Biochemist: The target is acetone carboxylase subunit gamma from Bacillota, possibly just one domain, and the binder is a nanobody, numbered sequentially along its chain.

Target: MAYDRKKIEELIDGTIDWETLHRMLSTPKDPERFKMYLEILQERVPWDDKIILPYSLHLYIVQKKDTKEWVIKCDCGHEFCDYRDNWKLHALIYVRDTEEAMNEIYPRLMAPDPEWQVLREYYCPGCGTLLEVEAPTPWYPVIHNWEPDIETFYRDWLGWPVPERAEAPAKPAEK

Starting design: EVQLVESGGGLVQAGGSLRLSCVASGITISGRILAWYRQPPGNERDWVATIGPLATHYADSVKGRFTVSRDNAKNTLYLQMNSLEPEDTATYYCWDKERRIWGQGTLVTVSS

Modelled complex:
Amino acid sequence: MAYDRKKIEELIDGTIDWETLHRMLSTPKDPERFKMYLEILQERVPWDDKIILPYSLHLYIVQKKDTKEWVIKCDCGHEFCDYRDNWKLHALIYVRDTEEAMNEIYPRLMAPDPEWQVLREYYCPGCGTLLEVEAPTPWYPVIHNWEPDIETFYRDWLGWPVPERAEAPAKPAEK
Amino acid sequence: EVQLVESGGGLVQAGGSLRLSCVASGITISGRILAWYRQPPGNERDWVATIGPLATHYADSVKGRFTVSRDNAKNTLYLQMNSLEPEDTATYYCWDKERRIWGQGTLVTVSS
């Protein structure tokens, strides 16, 4: 059964009913559903770079219109890095490591002890949206989550041509 | 009712400048992601610029010539267009990401 545009919009908005969501997750993948999904996402962003894979709720892997580089980009327009790089190192990071900071989001006396657990919050430098929260020990490093194999996904799973990708030129030195 | 109303379009000679306004009602523009698009005659709508809470972004074709800004007190979004070229001729629209609404547009014609 093809899903109508409204159901896919509800999926994106997080308002979809559980039964429909369960059915989507438990059925074989559908390239036409993915195509519609990308089209709707593209309509909802304020830029022209082509979305080739949703990466997370606010982050996309896009093909840049002019250079054909594949980069991680926020729905607000902020560009983080090459799709293979750790985007967290380009985010604004807020660490909750005090009882007061923890109590902004936990009920009193239910927050973890900051000496053993902190919260790392990663925000977009362009729009300030919270992108990810981690609850590591204080000494644990910032770890890259995942590098997707887009070429295999397009070619073998979707049966589509792999989008053009230019090799990224050497990045200019940061000032 | 939420509305976006563009104004400030008109006829201008190449090399000239023009400032477009987009007045919002029914929403407060502070902290929102808003964009300018343009539609050249007989063509598809092209992205021009985006203003977010912390940063602005521009299409390569307008970078350095166009500046987007907002005045929260007047609930108005602006597009300052300098060094205009005939290729900038289009109907210009403002767009709000959250509500996904468009204004009705304002025509800019750049003569050679």

How does it sit?

Structural biologist: Every structure and binding effect here is predicted rather than measured. The binder's Ile33, Trp47, Thr50, Trp95 and Lys97 surround target Pro46, while its Tyr37, Trp47 and Thr50 hydrogen-bond to the backbone at target Val45 and Pro46. CDR2 lies against two target loops, around Gly77 and Gly126, and CDR3 reaches target Arg44 and Asp75.

Biochemist: The first step is L54D+R100K. Binder Leu54 packs on target Pro125, Gly126 and Cys127, and binder Arg100 on the like-charged target Arg44. Is binding tightened or loosened?

Structural biologist: Greatly loosened, by the look of the prediction, with no reliable pose. Aspartate may suit that uncharged loop poorly, and lysine keeps the charge repulsion.

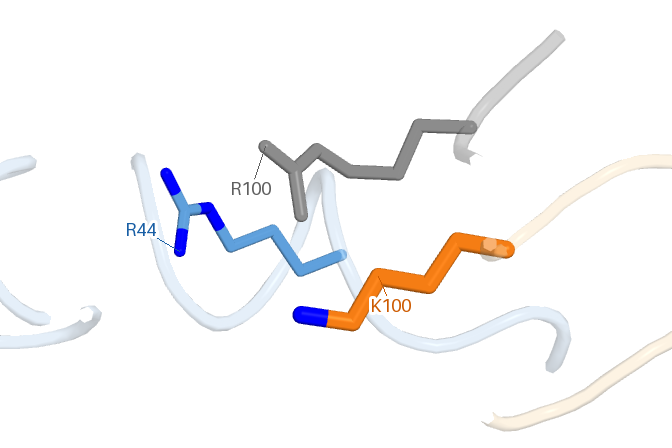
R100K beside target Arg44, with the old side chain gray, the new one orange and target residues blue. These views use one predicted model apiece and draw its polar contacts as dashes; some don't hold up in repeat predictions, and the text doesn't count them.

Biochemist: Is binding impaired by L54M+R100K, at those same contacts?

Structural biologist: Yes, severely in the model, which again cannot place the binder. Methionine keeps position 54 hydrophobic, so the shared lysine is a suspect, though neither replacement is isolated.

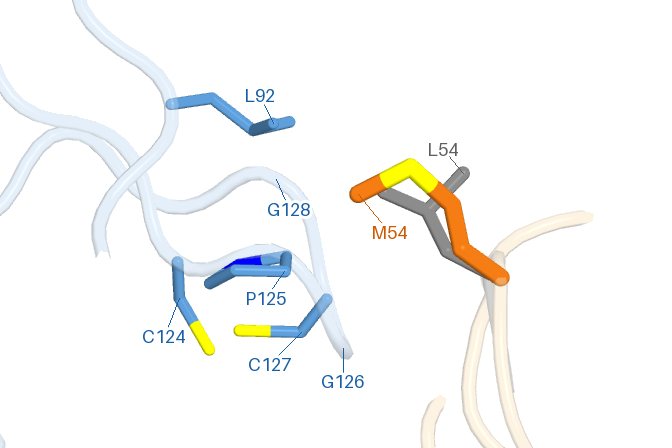
L54M with target Pro125, Gly126 and Cys127.

Biochemist: Binder Gly52 only grazes target Gly126, and Arg100 still faces target Arg44. What does G52T+R100W do to binding strength?

Structural biologist: Predicted strength increases, making this the baseline. Thr52 packs on target Cys76 and hydrogen-bonds to the Gly126 backbone, while Trp100 lies against target Arg44 without repelling it. Either could outweigh the losses: backbone hydrogen bonds to target Asp48 and Gly126 from binder Trp47 and Ala55, and binder His57's packing on target His78.

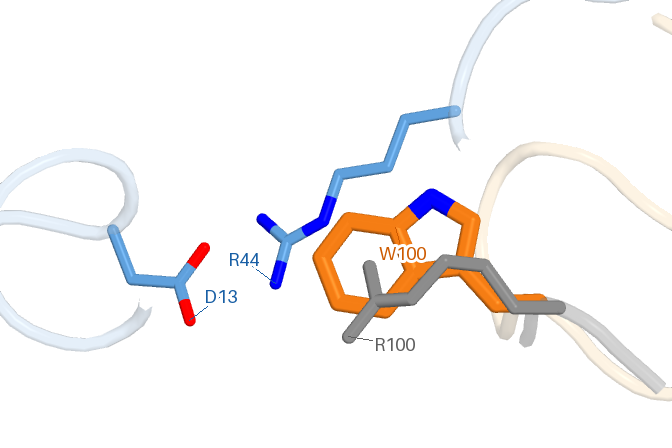
R100W with target Asp13 and Arg44.

Biochemist: Next is T52I+W95R+K97S. Thr52 holds those new contacts, Trp95 packs on target Arg44 and Pro46, and Lys97 forms a salt bridge with target Asp75. Will it bind worse?

Structural biologist: Yes, far worse by prediction, with no settled pose. It removes a hydroxyl, an aromatic ring and the salt bridge, and probably puts positive charge beside target Arg44.

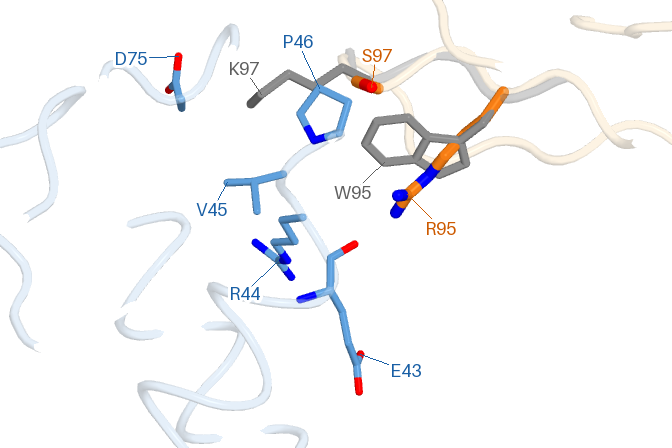
K97S and W95R laid onto the baseline pose, near target Arg44, Pro46 and Asp75.

Biochemist: How would L54F+H57E+W95V change engagement? Leu54 covers the target's Gly126 loop, His57 touches its Gly77, and Trp95 its Arg44 and Pro46.

Structural biologist: Modelled engagement weakens sharply, and no dependable pose emerges. Valine likely covers much less of target Pro46, but the other replacements could matter too.

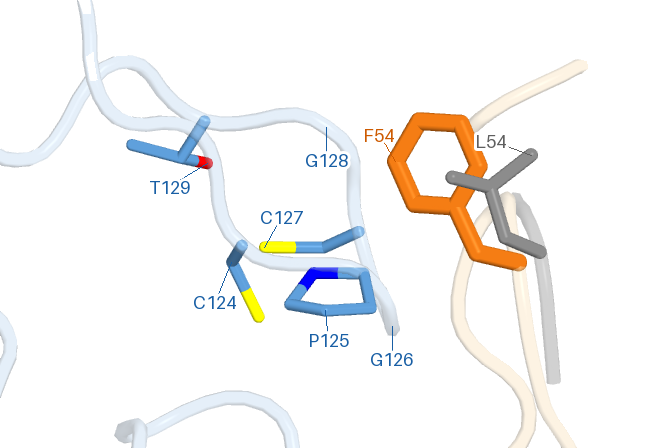
L54F laid onto the baseline pose, beside target Pro125, Gly126 and Cys127.

Biochemist: T52Q+W95F changes the threonine against target Cys76 and the tryptophan on target Pro46. Up, down or flat?

Structural biologist: Predicted binding goes far down, with the placement uncertain. Glutamine may be too long between the target's loops, and phenylalanine offers a smaller face.

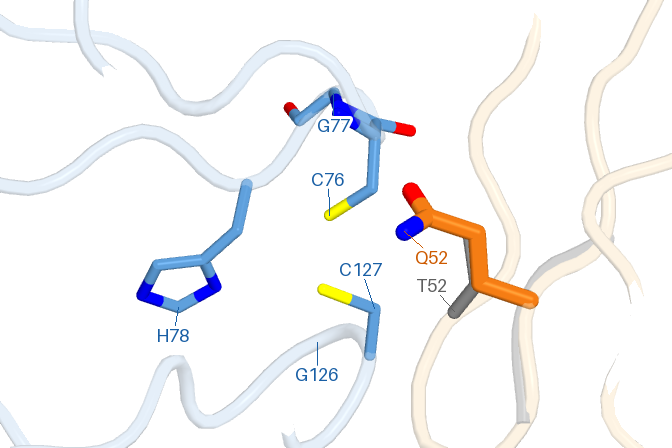
T52Q laid onto the baseline pose, near target Cys76 and Gly126.

Biochemist: His57 touches target Gly77, and Lys97 contacts target Pro46 and Asp75. Does H57Y+K97H tighten or loosen binding?

Structural biologist: The prediction says it tightens, so this becomes the baseline. Tyr57 packs on target Gly77 and His78 and hydrogen-bonds to the latter. His97 trades the salt bridge for a hydrogen bond to the target's Arg44 backbone, and binder Ile33 gains packing on target Pro46. Tyrosine's longer reach may help, and the salt bridge appears dispensable.

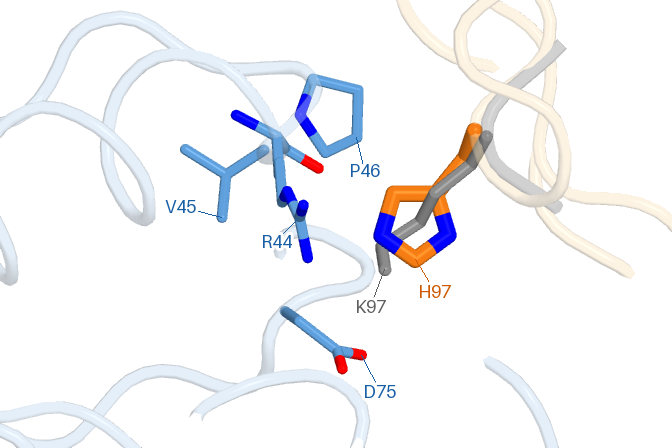
K97H with target Arg44, Pro46 and Asp75.

Biochemist: Ser30 in CDR1 has no lasting contact, Tyr57 bonds to target His78, and Trp100 rests on target Arg44. Is binding impaired by S30D+Y57F+W100K?

Structural biologist: Yes, heavily in the model, with no trustworthy pose. Phenylalanine lacks the hydrogen-bonding hydroxyl, and lysine returns positive charge near target Arg44; either might contribute.

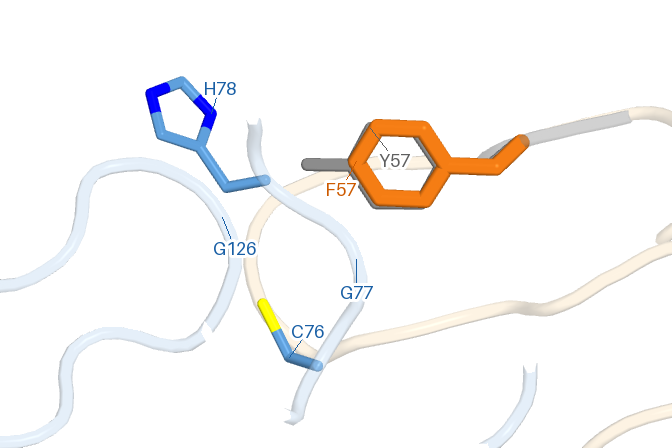
Y57F laid onto the baseline pose, beside target Gly77 and His78.

Biochemist: What is the impact of T50V+T52R+P53S? The threonines hydrogen-bond to the backbone of target Pro46 and Gly126 respectively, and Pro53 packs on target Cys127.

Structural biologist: Computed binding strength decreases greatly, leaving the pose unresolved. Valine has no hydroxyl, arginine may crowd the target's loops, and losing proline could slacken CDR2.

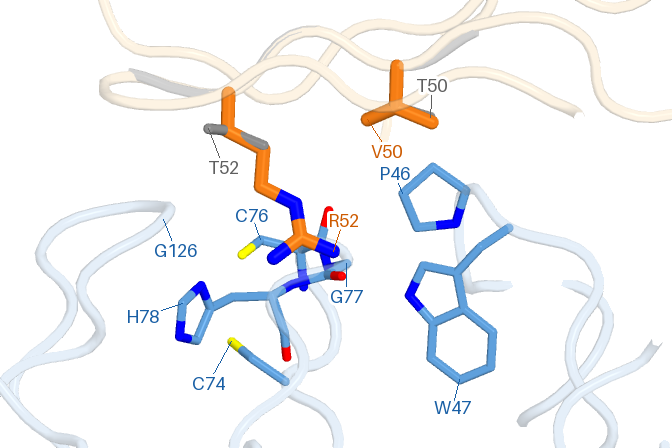
T52R and T50V laid onto the baseline pose, near target Pro46, Cys76 and Gly126.

Biochemist: Will I29F+Y57H+W100R bind worse? Ile29 makes no steady contact, while Tyr57 meets target Gly77 and His78, and Trp100 target Arg44.

Structural biologist: Yes, the prediction is much worse. Phe29 makes no steady contact either, and His57 keeps only target Gly77. Arg100 gains a salt bridge with target Asp13 while still facing Arg44. Losing target His78 may be costly, though these contacts don't fully explain the drop.

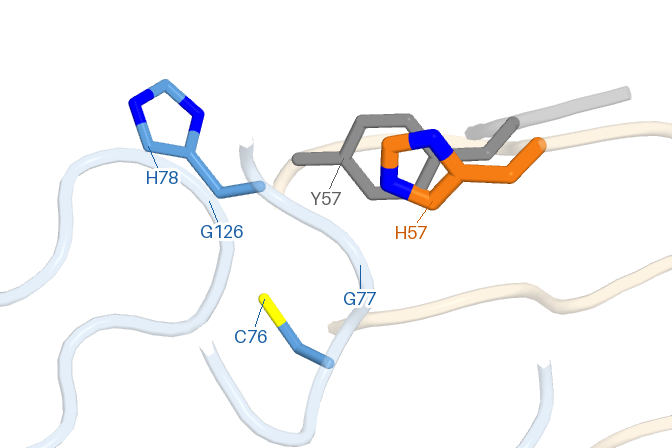
Y57H with target Gly77 and His78.

Biochemist: T52V+Y57F replaces the residues hydrogen-bonded to target Gly126 and His78. How does engagement change?

Structural biologist: It is predicted to weaken greatly, with no convincing pose. Both replacements roughly preserve shape but remove a hydroxyl, suggesting that polarity matters at one site or both.

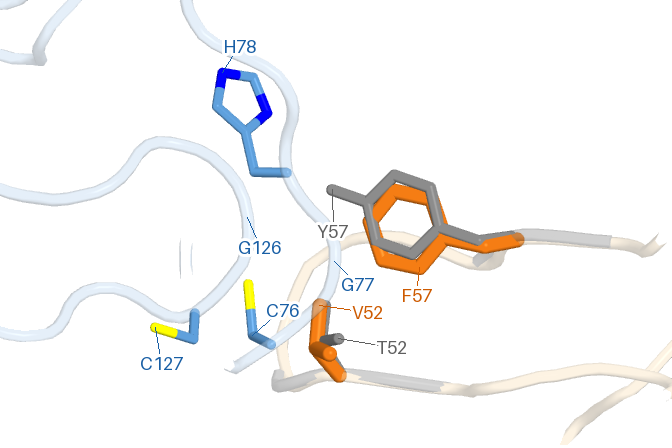
Y57F and T52V laid onto the baseline pose, near target Cys76, His78 and Gly126.

Biochemist: Trp95, His97 and Trp100 all contact the target's Arg44 to Pro46 stretch. Up, down or flat after W95F+H97Y+W100Y?

Structural biologist: Far down in the model, and the binder sits differently. Phe95 has no steady partner, Tyr97 packs on target Trp18, His22 and Leu25, and Tyr100 merely brushes target Leu25 and Ser26. Aromatic character alone seems insufficient to hold the original site.

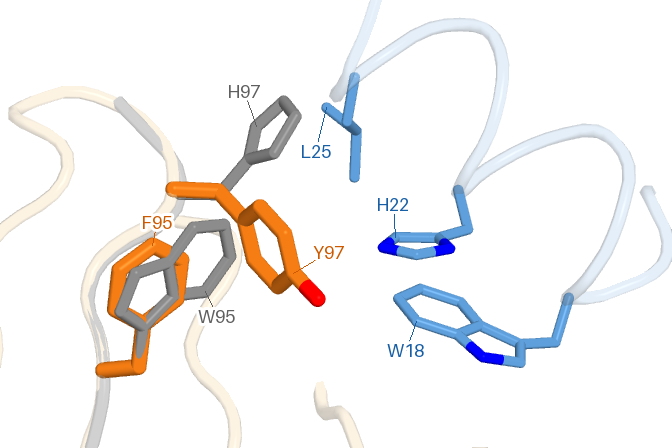
H97Y and W95F, with the old binder laid onto the new pose, near target Trp18, His22 and Leu25.

Biochemist: Thr52 touches target Cys76 and Gly126, and Leu54 target Pro125 through Cys127. Does T52I+L54T tighten or loosen binding?

Structural biologist: It loosens predicted binding considerably, and the pose is uncertain. Isoleucine may be too bulky, or threonine too short to cover the loop.

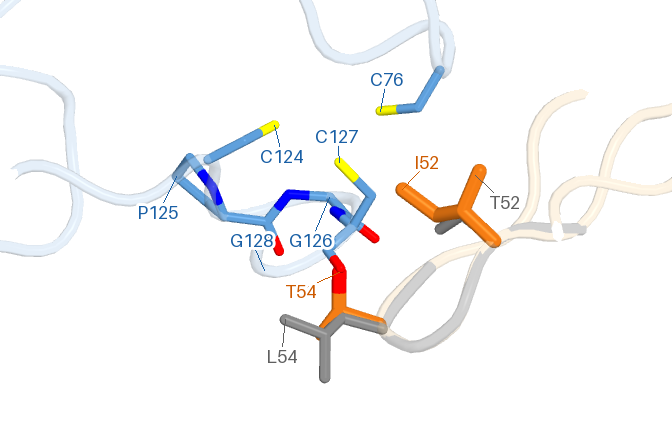
L54T and T52I laid onto the baseline pose, near target Cys76, Gly126 and Cys127.

Biochemist: T52A+L54Y+W100R changes those two positions plus the tryptophan on target Arg44. Is binding impaired?

Structural biologist: Not at all; predicted binding is enhanced, and this becomes the baseline. Ala52 still packs on target Cys76, so threonine's hydrogen bond isn't essential. Tyr54 keeps the backbone bond to target Gly126 and packs from there to Gly128, plausibly because a flat ring suits a glycine-rich surface. Arg100 forms a salt bridge with target Asp13, perhaps offsetting repulsion from Arg44. Meanwhile, Tyr57's earlier bond to target His78 and His97's packing on target Pro46 are lost. No single replacement can take the credit.

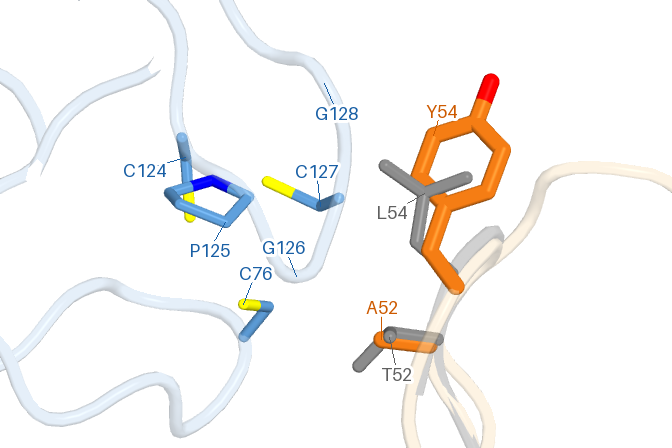
L54Y and T52A with target Cys76, Gly126, Cys127 and Gly128.

Biochemist: Pro53 packs on target Cys127, and Ala55 just skims target Gly126. What does P53D+A55L do to binding strength?

Structural biologist: Computed strength decreases steeply, with no credible pose. Aspartate swaps a rigid nonpolar ring for charge, and leucine may crowd the turn.

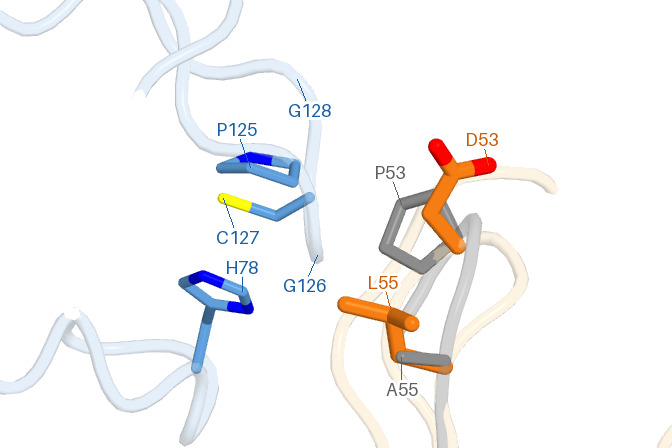
P53D and A55L laid onto the baseline pose, near target Gly126 and Cys127.

Biochemist: Which design is best overall?

Structural biologist: The one carrying G52A+L54Y+H57Y+K97H, with arginine back at 100. It is predicted to bind far better than the start, through a confidently modelled interface.

Final design: EVQLVESGGGLVQAGGSLRLSCVASGITISGRILAWYRQPPGNERDWVATIAPYATYYADSVKGRFTVSRDNAKNTLYLQMNSLEPEDTATYYCWDHERRIWGQGTLVTVSS

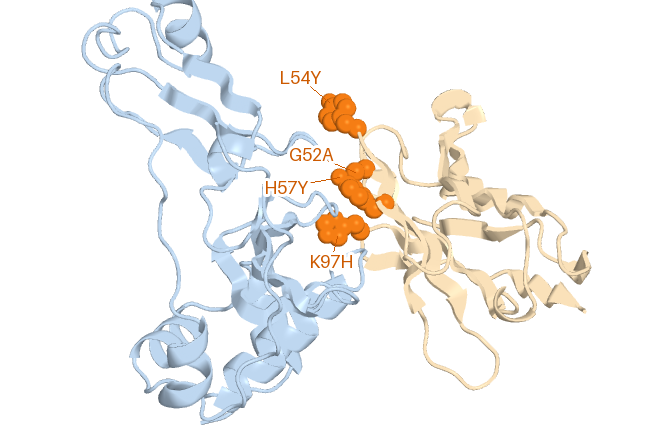
The final complex, with the target pale blue, the binder pale orange and side chains differing from the start as orange spheres.

Biochemist: So what does this target want?

Structural biologist: The predictions favor enclosing target Pro46 with binder Ile33, Trp47, Thr50 and Trp95, with Tyr37, Trp47, Thr50 and His97 hydrogen-bonding to the backbone of that stretch. In CDR2 they favor small alanine or threonine at 52, proline at 53, tyrosine at 54 over the target's Gly126 loop, and tyrosine at 57, which finally bonds to the target's His78 backbone. Position 100 accepts tryptophan against target Arg44, or arginine that also reaches target Asp13.

They argue against replacing Trp95 or Pro53, and against valine or larger residues at 52, phenylalanine at 57 and lysine at 100. Since every step combines replacements, these are recurring patterns rather than isolated effects.